A site that combines an arginine-rich cleft, a hydrophobic pocket and an exposed nonpolar patch bordered by acidic residues asks a binder to satisfy charges while covering greasy surface. Here that site belongs to a GNAT family N-acetyltransferase from the Terrabacteria group. The starting 68-residue minibinder threads its N-terminal loop into the cleft and lays its third helix across the patch. All structures and outcomes below are computed predictions, not measurements.

Target sequence: MTFTPLVTERLVLRPFTEDDAEDFALRRSDPDTAAYQAWRVPYSVERALALIQDVARKDGPTPGGWYQLDVERRADGMTVGDVAVYLHEHGHTAEIGYTLHTWARRKGYATEAAAALIEHLITVHGVHRIEASTHPQNIRSIRVLERLGFQQEGVKREAYWVEDEVSDDAFFGLLARDWQARGEALAV

Starting binder: YRFADDDDGDSDEEEDERRTAAYRERFKGYSEAQLLALYRLEQGKDPEMAAGLSYLISLAQFARRRAR

Backbone model:
Amino acid sequence: MTFTPLVTERLVLRPFTEDDAEDFALRRSDPDTAAYQAWRVPYSVERALALIQDVARKDGPTPGGWYQLDVERRADGMTVGDVAVYLHEHGHTAEIGYTLHTWARRKGYATEAAAALIEHLITVHGVHRIEASTHPQNIRSIRVLERLGFQQEGVKREAYWVEDEVSDDAFFGLLARDWQARGEALAV
Amino acid sequence: YRFADDDDGDSDEEEDERRTAAYRERFKGYSEAQLLALYRLEQGKDPEMAAGLSYLISLAQFARRRAR
Repeated sequence: MTFTPLVTERLVLRPFTEDDAEDFALRRSDPDTAAYQAWRVPYSVERALALIQDVARKDGPTPGGWYQLDVERRADGMTVGDVAVYLHEHGHTAEIGYTLHTWARRKGYATEAAAALIEHLITVHGVHRIEASTHPQNIRSIRVLERLGFQQEGVKREAYWVEDEVSDDAFFGLLARDWQARGEALAV
Repeated sequence: YRFADDDDGDSDEEEDERRTAAYRERFKGYSEAQLLALYRLEQGKDPEMAAGLSYLISLAQFARRRAR
């Protein structure tokens, strides 16, 4: 069974295809996009294709592993970014992240895509808690997390390593029951 | 993975469309390879132009895939 795309007002979160590799590599090769992430630029098309092929072996999030989805804009079919999820081995906790093209920023896409992924994880996978982390100076991403209802739970000093470089790591948590209560309040 | 650097703020859709159209016109006739070369040159120097060029490259790649 394949992963059923998640559809929002403006977006479709869908499985990667190999045709996504060039755009994925372009997105990850932008230094501004990569500034707080776990990869070095330039990011080759070959690395992108390998990741896409590896994720394509999965039909959704599985315990102990990462899964990723292309974020396609409904209006024109262009990819604006991707979302990622790590489902913990016990299956009760997930960690999420996203990357947008720099040209796709400031349009609410990060919030809209993350909200759809959160809703899916809670309602389909029954996760109890969702986690996210970011650089403490990444104020833009912190605003997105707060808008989604995440609470900051702390900062771990020098805990985030990319090869031989280290930074602090701010941690955020969101409980399924708080998400569901927020959804009910907004629907009223 | 970390949350990407994004501001979900008050982007004006009409202003964004005008900016996009300006880049399309400025680089009209450039090939994907020419856009990529210029994009690499502008990275780290002019973030707004680099973002505009990356959009045009994305658009060119998308158009190529639809033509198949």

Each variant makes substitutions in the parent sequence, meaning the best binder so far.

## Variant 1

Q: Binder Arg2 pairs with target Asp169, Asp7 and Ser11 hydrogen-bond to target Arg106, and Phe62 rests on target Gly77 and Met78. Is it true that Arg2 to Tyr, Asp7 to His, Ser11 to Ile and Phe62 to Trp together would leave binding unaffected?

A: Yes, predicted binding is essentially unaffected, and the parent stays. Tyr2 adds packing on target Tyr36, and Trp62 hydrogen-bonds to the target's Gly77 backbone. These gains may offset losing the salt bridge and the bonds to Arg106.

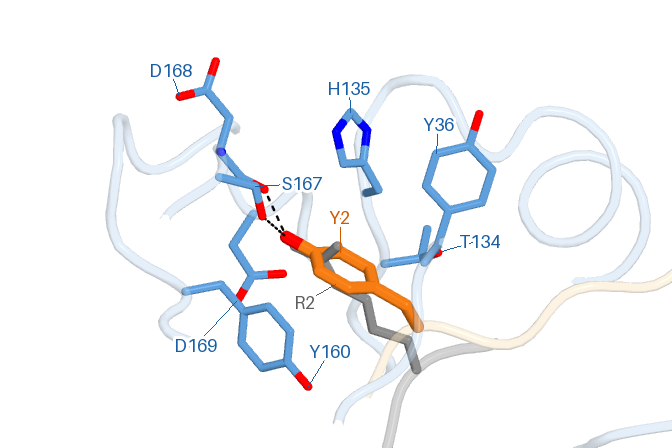
Arg2 to Tyr, with the old side chain gray, the new one orange, and target residues including Tyr36, Tyr160 and Asp169 blue. These views use one predicted model apiece and draw its polar contacts as dashes; the text counts only contacts that most of the models share.

## Variant 2

Q: Binder Asp5 forms a salt bridge with target Arg140. Does Asp5 to Glu leave binding better or worse than the parent's?

A: Neither; modelled binding looks about equal, so Asp5 remains. The longer side chain pairs with target Arg105 instead, apparently an even trade.

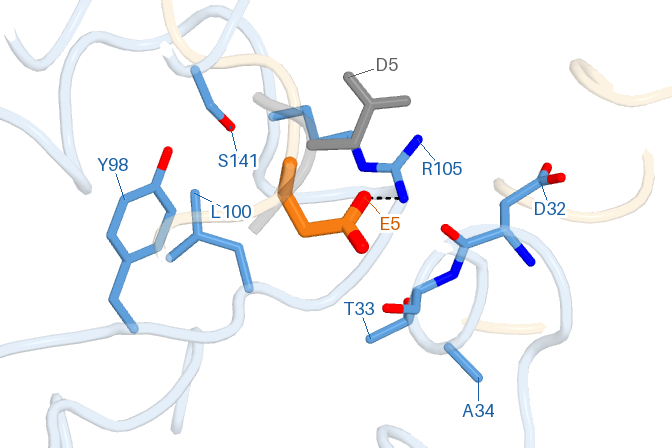
Asp5 to Glu near target Thr33, Arg105 and Ser141.

## Variant 3

Q: Binder Asp7 lies against target Arg106 and Arg140. Does Asp7 to Thr weaken or strengthen binding?

A: Neither; predicted binding is steady, and the parent stands. Threonine loses that packing but keeps a backbone hydrogen bond to Arg106, suggesting that this side chain contributes little.

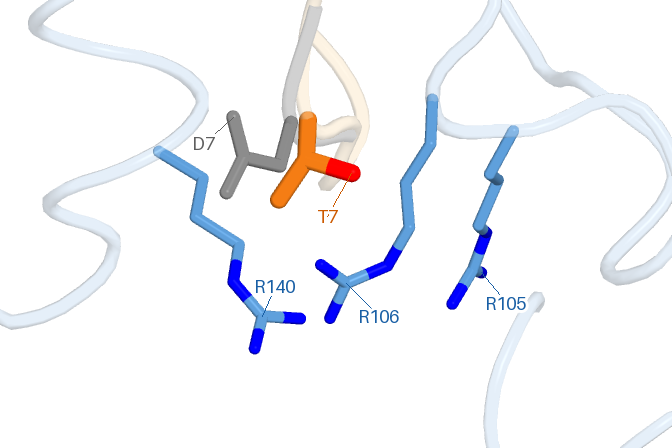
Asp7 to Thr beside target Arg105, Arg106 and Arg140.

## Variant 4

Q: Binder Tyr1 hydrogen-bonds to target Arg28 and Gln68, Ala4 and Asp6 contact target Tyr98, and Tyr55 covers target Met78 and Trp103. Do Tyr1 to Phe, Ala4 to Val, Asp6 to Ser and Tyr55 to Val bring about stronger binding?

A: No, predicted binding weakens greatly, and the variant is dropped. The binder cannot be placed reliably, so its contacts are unknown. Val4 might crowd the cleft, or Val55 uncover the patch, but no single substitution can be blamed.

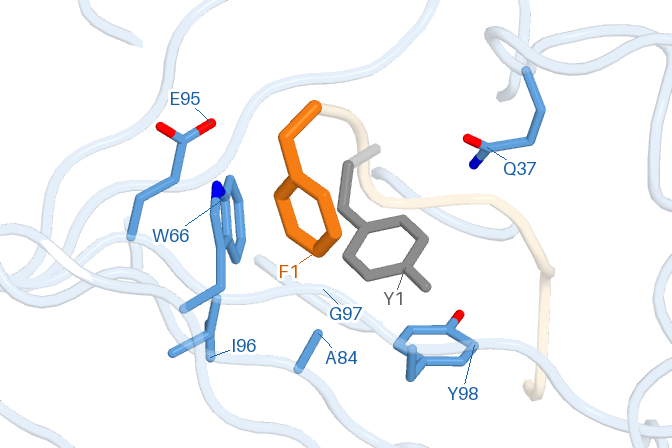
Tyr1 to Phe, with target Trp66, Ala84 and Glu95.

## Variant 5

Q: Ile57, on the binder's third helix, leans on target Leu26. Is it true that Ile57 to Asn would leave binding unaffected?

A: No, binding is predicted to drop, so Ile57 stays. Asparagine only grazes Leu26, and a polar amide is probably a poor partner for that hydrocarbon side chain.

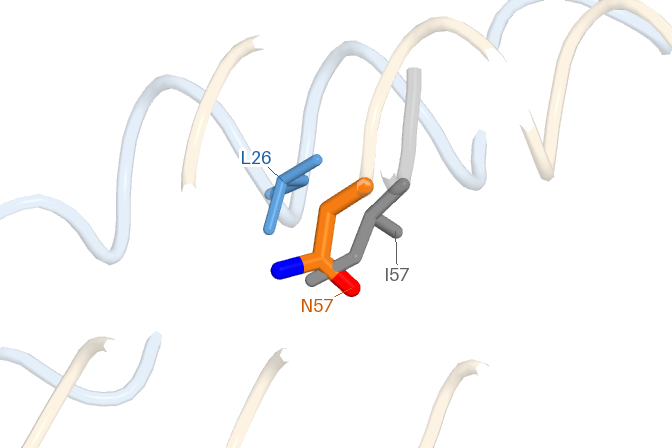
Ile57 to Asn beside target Leu26.

## Variant 6

Q: Binder Ala63, also on the third helix, makes no lasting target contact. Does Ala63 to Glu leave binding better or worse?

A: Better, by prediction, and this becomes the parent sequence. Glu63 makes no lasting contact either. Binder Asp5 gains a distant salt bridge with target Arg105, but the contacts do not clearly explain the improvement.

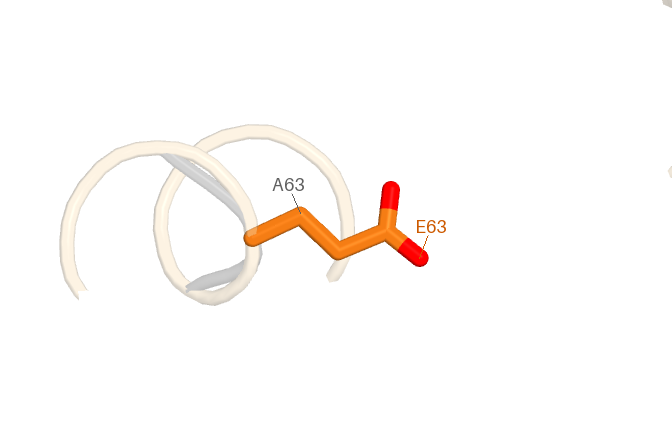
Ala63 to Glu, with no target residue near enough to draw.

## Variant 7

Q: In this parent, binder Ala4 only brushes target Tyr98, Ser141 and their neighbors. Does Ala4 to Gly weaken or strengthen binding?

A: Neither; computed binding holds steady, and the parent is kept. Gly4 hydrogen-bonds to Tyr98 and Ser141 through its backbone, as alanine does in the starting design, so the methyl group seems dispensable.

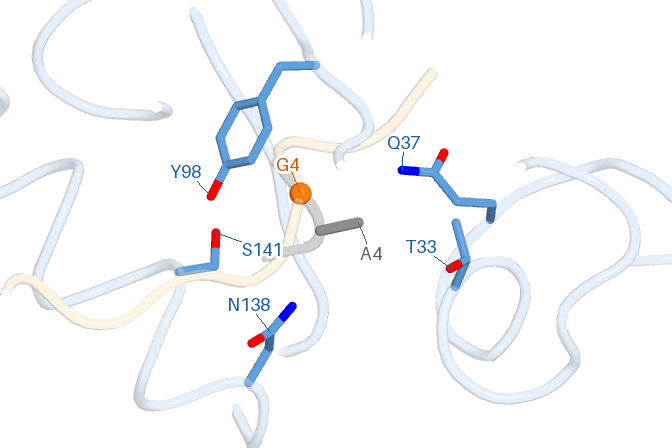
Ala4 to Gly near target Tyr98 and Ser141.

## Variant 8

Q: Binder Ser54, on the third helix, scarcely reaches target Leu26, Thr102 and Trp103. Does Ser54 to Leu bring about stronger binding than the parent's?

A: Yes, stronger binding is predicted, and Leu54 is carried forward. It nestles against Leu26 and Trp103, probably burying nonpolar surface that the small, polar serine leaves open.

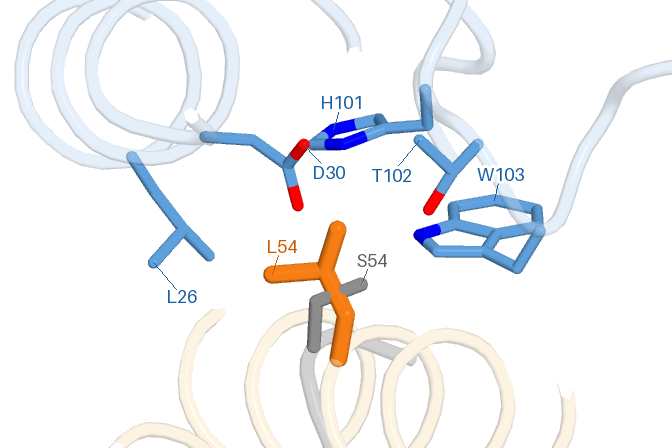
Ser54 to Leu beside target Leu26, Thr102 and Trp103.

## Variant 9

Q: Gln43, in a binder loop, touches target Pro31. Is it true that Gln43 to Lys would leave binding unaffected?

A: No, modelled binding drops, so Gln43 stays. Lysine still touches Pro31 and forms no salt bridge with nearby target Asp30 or Asp32. The contacts leave the decline unexplained.

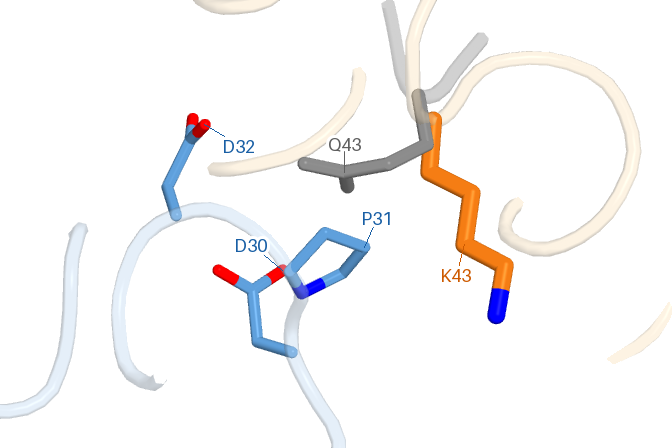
Gln43 to Lys near target Asp30, Pro31 and Asp32.

## Variant 10

Q: Binder Ala4 now bonds to target Tyr98 and Ser141, Asp6 touches target Arg105, Ile57 meets target Leu26, and Thr20 in the first helix has no steady partner. Do Ala4 to Gly, Asp6 to Glu, Thr20 to Asp and Ile57 to Val leave binding better or worse?

A: Better, as computed, and all four enter the parent sequence. Glu6 forms a salt bridge with Arg105 and lies along target Tyr98, Leu100 and Ala110. Gly4 keeps the backbone bonds, Val57 still meets Leu26, and Asp20 finds no partner. Glutamate's extra reach is a plausible cause, though no variant isolates it.

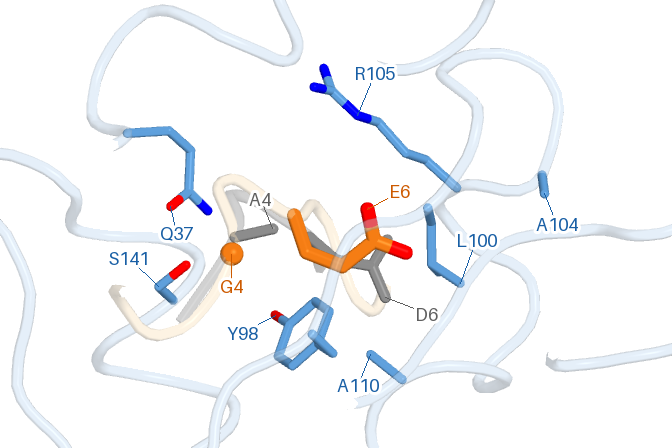
Asp6 to Glu and Ala4 to Gly among target Tyr98, Leu100, Arg105 and Ser141.

## Variant 11

Q: Binder Tyr1 contacts target Arg28, Trp66 and Ala84 and hydrogen-bonds to target Gln68. Does Tyr1 to Val weaken or strengthen binding?

A: Neither; predicted binding is steady, and Tyr1 remains. Valine retains only the Ala84 contact, so this terminal ring may matter less than its many neighbors suggest.

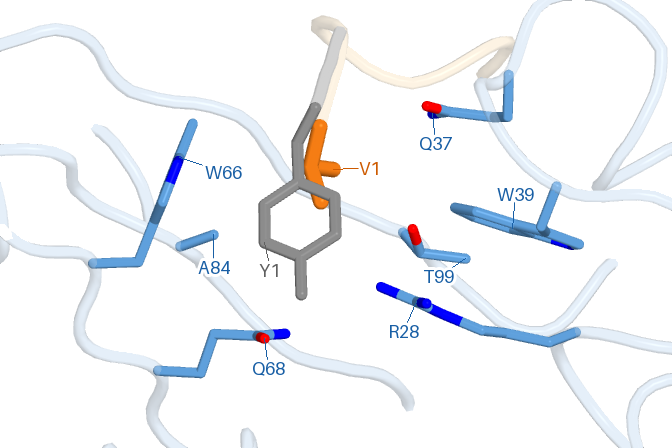
Tyr1 to Val near target Arg28, Trp66, Gln68 and Ala84.

## Variant 12

Q: Binder Phe62 sits on target Gly77 and Met78. Does Phe62 to Leu bring about stronger binding?

A: No; computed binding roughly matches that of the parent, which is retained. Leucine loses Gly77 but still covers Met78, which may be enough here.

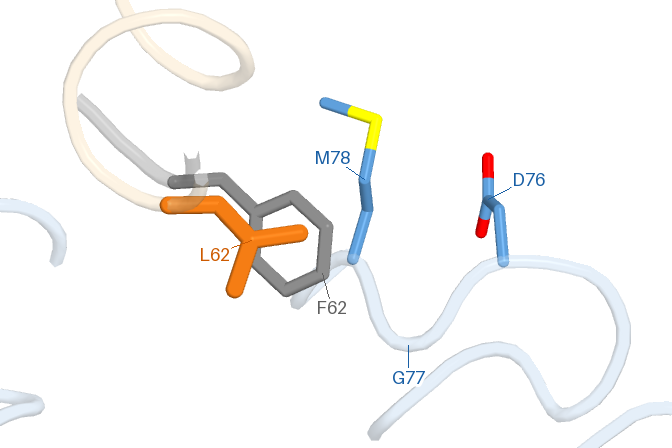
Phe62 to Leu beside target Gly77 and Met78.

## Variant 13

Q: Binder Ser58, on the third helix, hydrogen-bonds to target Trp103. Is it true that Ser58 to Ala would leave binding unaffected?

A: Yes, essentially no change is predicted, and Ser58 stays. Alanine still fits against Trp103, so the hydroxyl's bond appears to add little.

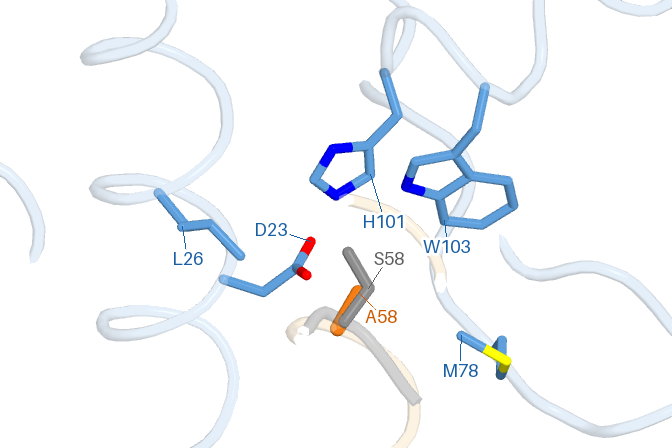
Ser58 to Ala near target Asp23 and Trp103.

## Variant 14

Q: Binder Asp5 touches target Tyr36 and Asn138, Tyr39 in the second helix hydrogen-bonds to target Asp30, and Leu59 and Phe62 cover target Met78. Do Asp5 to Asn, Tyr39 to Asn, Leu59 to Gln and Phe62 to Ile leave binding better or worse?

A: Far worse, by prediction, and the parent stands. Asn5 shifts toward target Thr33 and Thr99, and Ile62 keeps Met78, while Asn39 and Gln59 nearly lose their partners. Those two losses are plausible causes, but neither is tested alone.

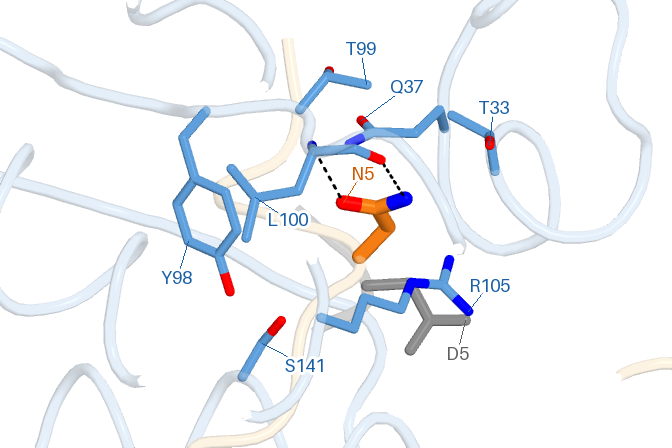
Asp5 to Asn near target Thr33, Thr99, Leu100 and Arg105.

## Variant 15

Q: Besides touching target Tyr36 and Asn138, binder Asp5 bonds through its backbone to target Arg105. Does Asp5 to Leu weaken or strengthen binding?

A: Neither; modelled binding is steady, so Asp5 remains. Leucine keeps only the Tyr36 contact, suggesting that this position does not require a charge.

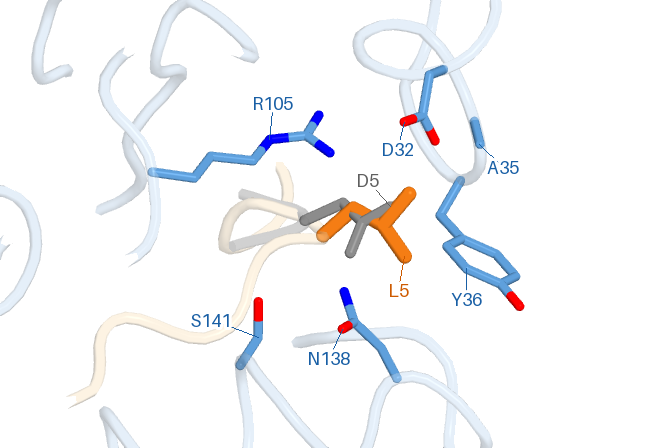
Asp5 to Leu near target Tyr36, Arg105 and Asn138.

## The resulting binder

The best design is variant 10, predicted to bind far better than the start. It carries Ala4 to Gly, Asp6 to Glu, Thr20 to Asp, Ser54 to Leu, Ile57 to Val and Ala63 to Glu.

Final binder: YRFGDEDDGDSDEEEDERRDAAYRERFKGYSEAQLLALYRLEQGKDPEMAAGLLYLVSLAQFERRRAR

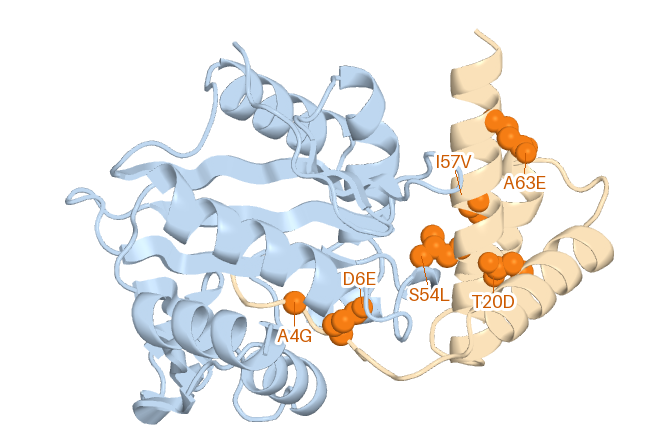
The final complex, with the target pale blue, the binder pale orange and side chains that differ from the start as orange spheres.

## What this target wants

In the cleft, the predictions favor a binder loop with a small residue at position 4 and acidic side chains facing target arginines, probably including Glu6 against target Arg105. Binder Phe3 fills the pocket lined by target Ile96, Tyr98 and Val144, and Asp8 pairs with target Arg147, though neither is varied. Binder positions 1, 5 and 7 tolerate the single substitutions tried.

On the third helix, they favor nonpolar cover for target Leu26, Trp103 and Met78: leucine at binder position 54, isoleucine or valine at 57, and phenylalanine or leucine at 62. Serine or alanine suits position 58, and Glu63 helps for unclear reasons.

The predictions argue against Asn57 and Lys43 in the binder. They also suggest caution in enlarging residue 4 or replacing Tyr39, Tyr55 or Leu59, although that evidence comes only from combined substitutions.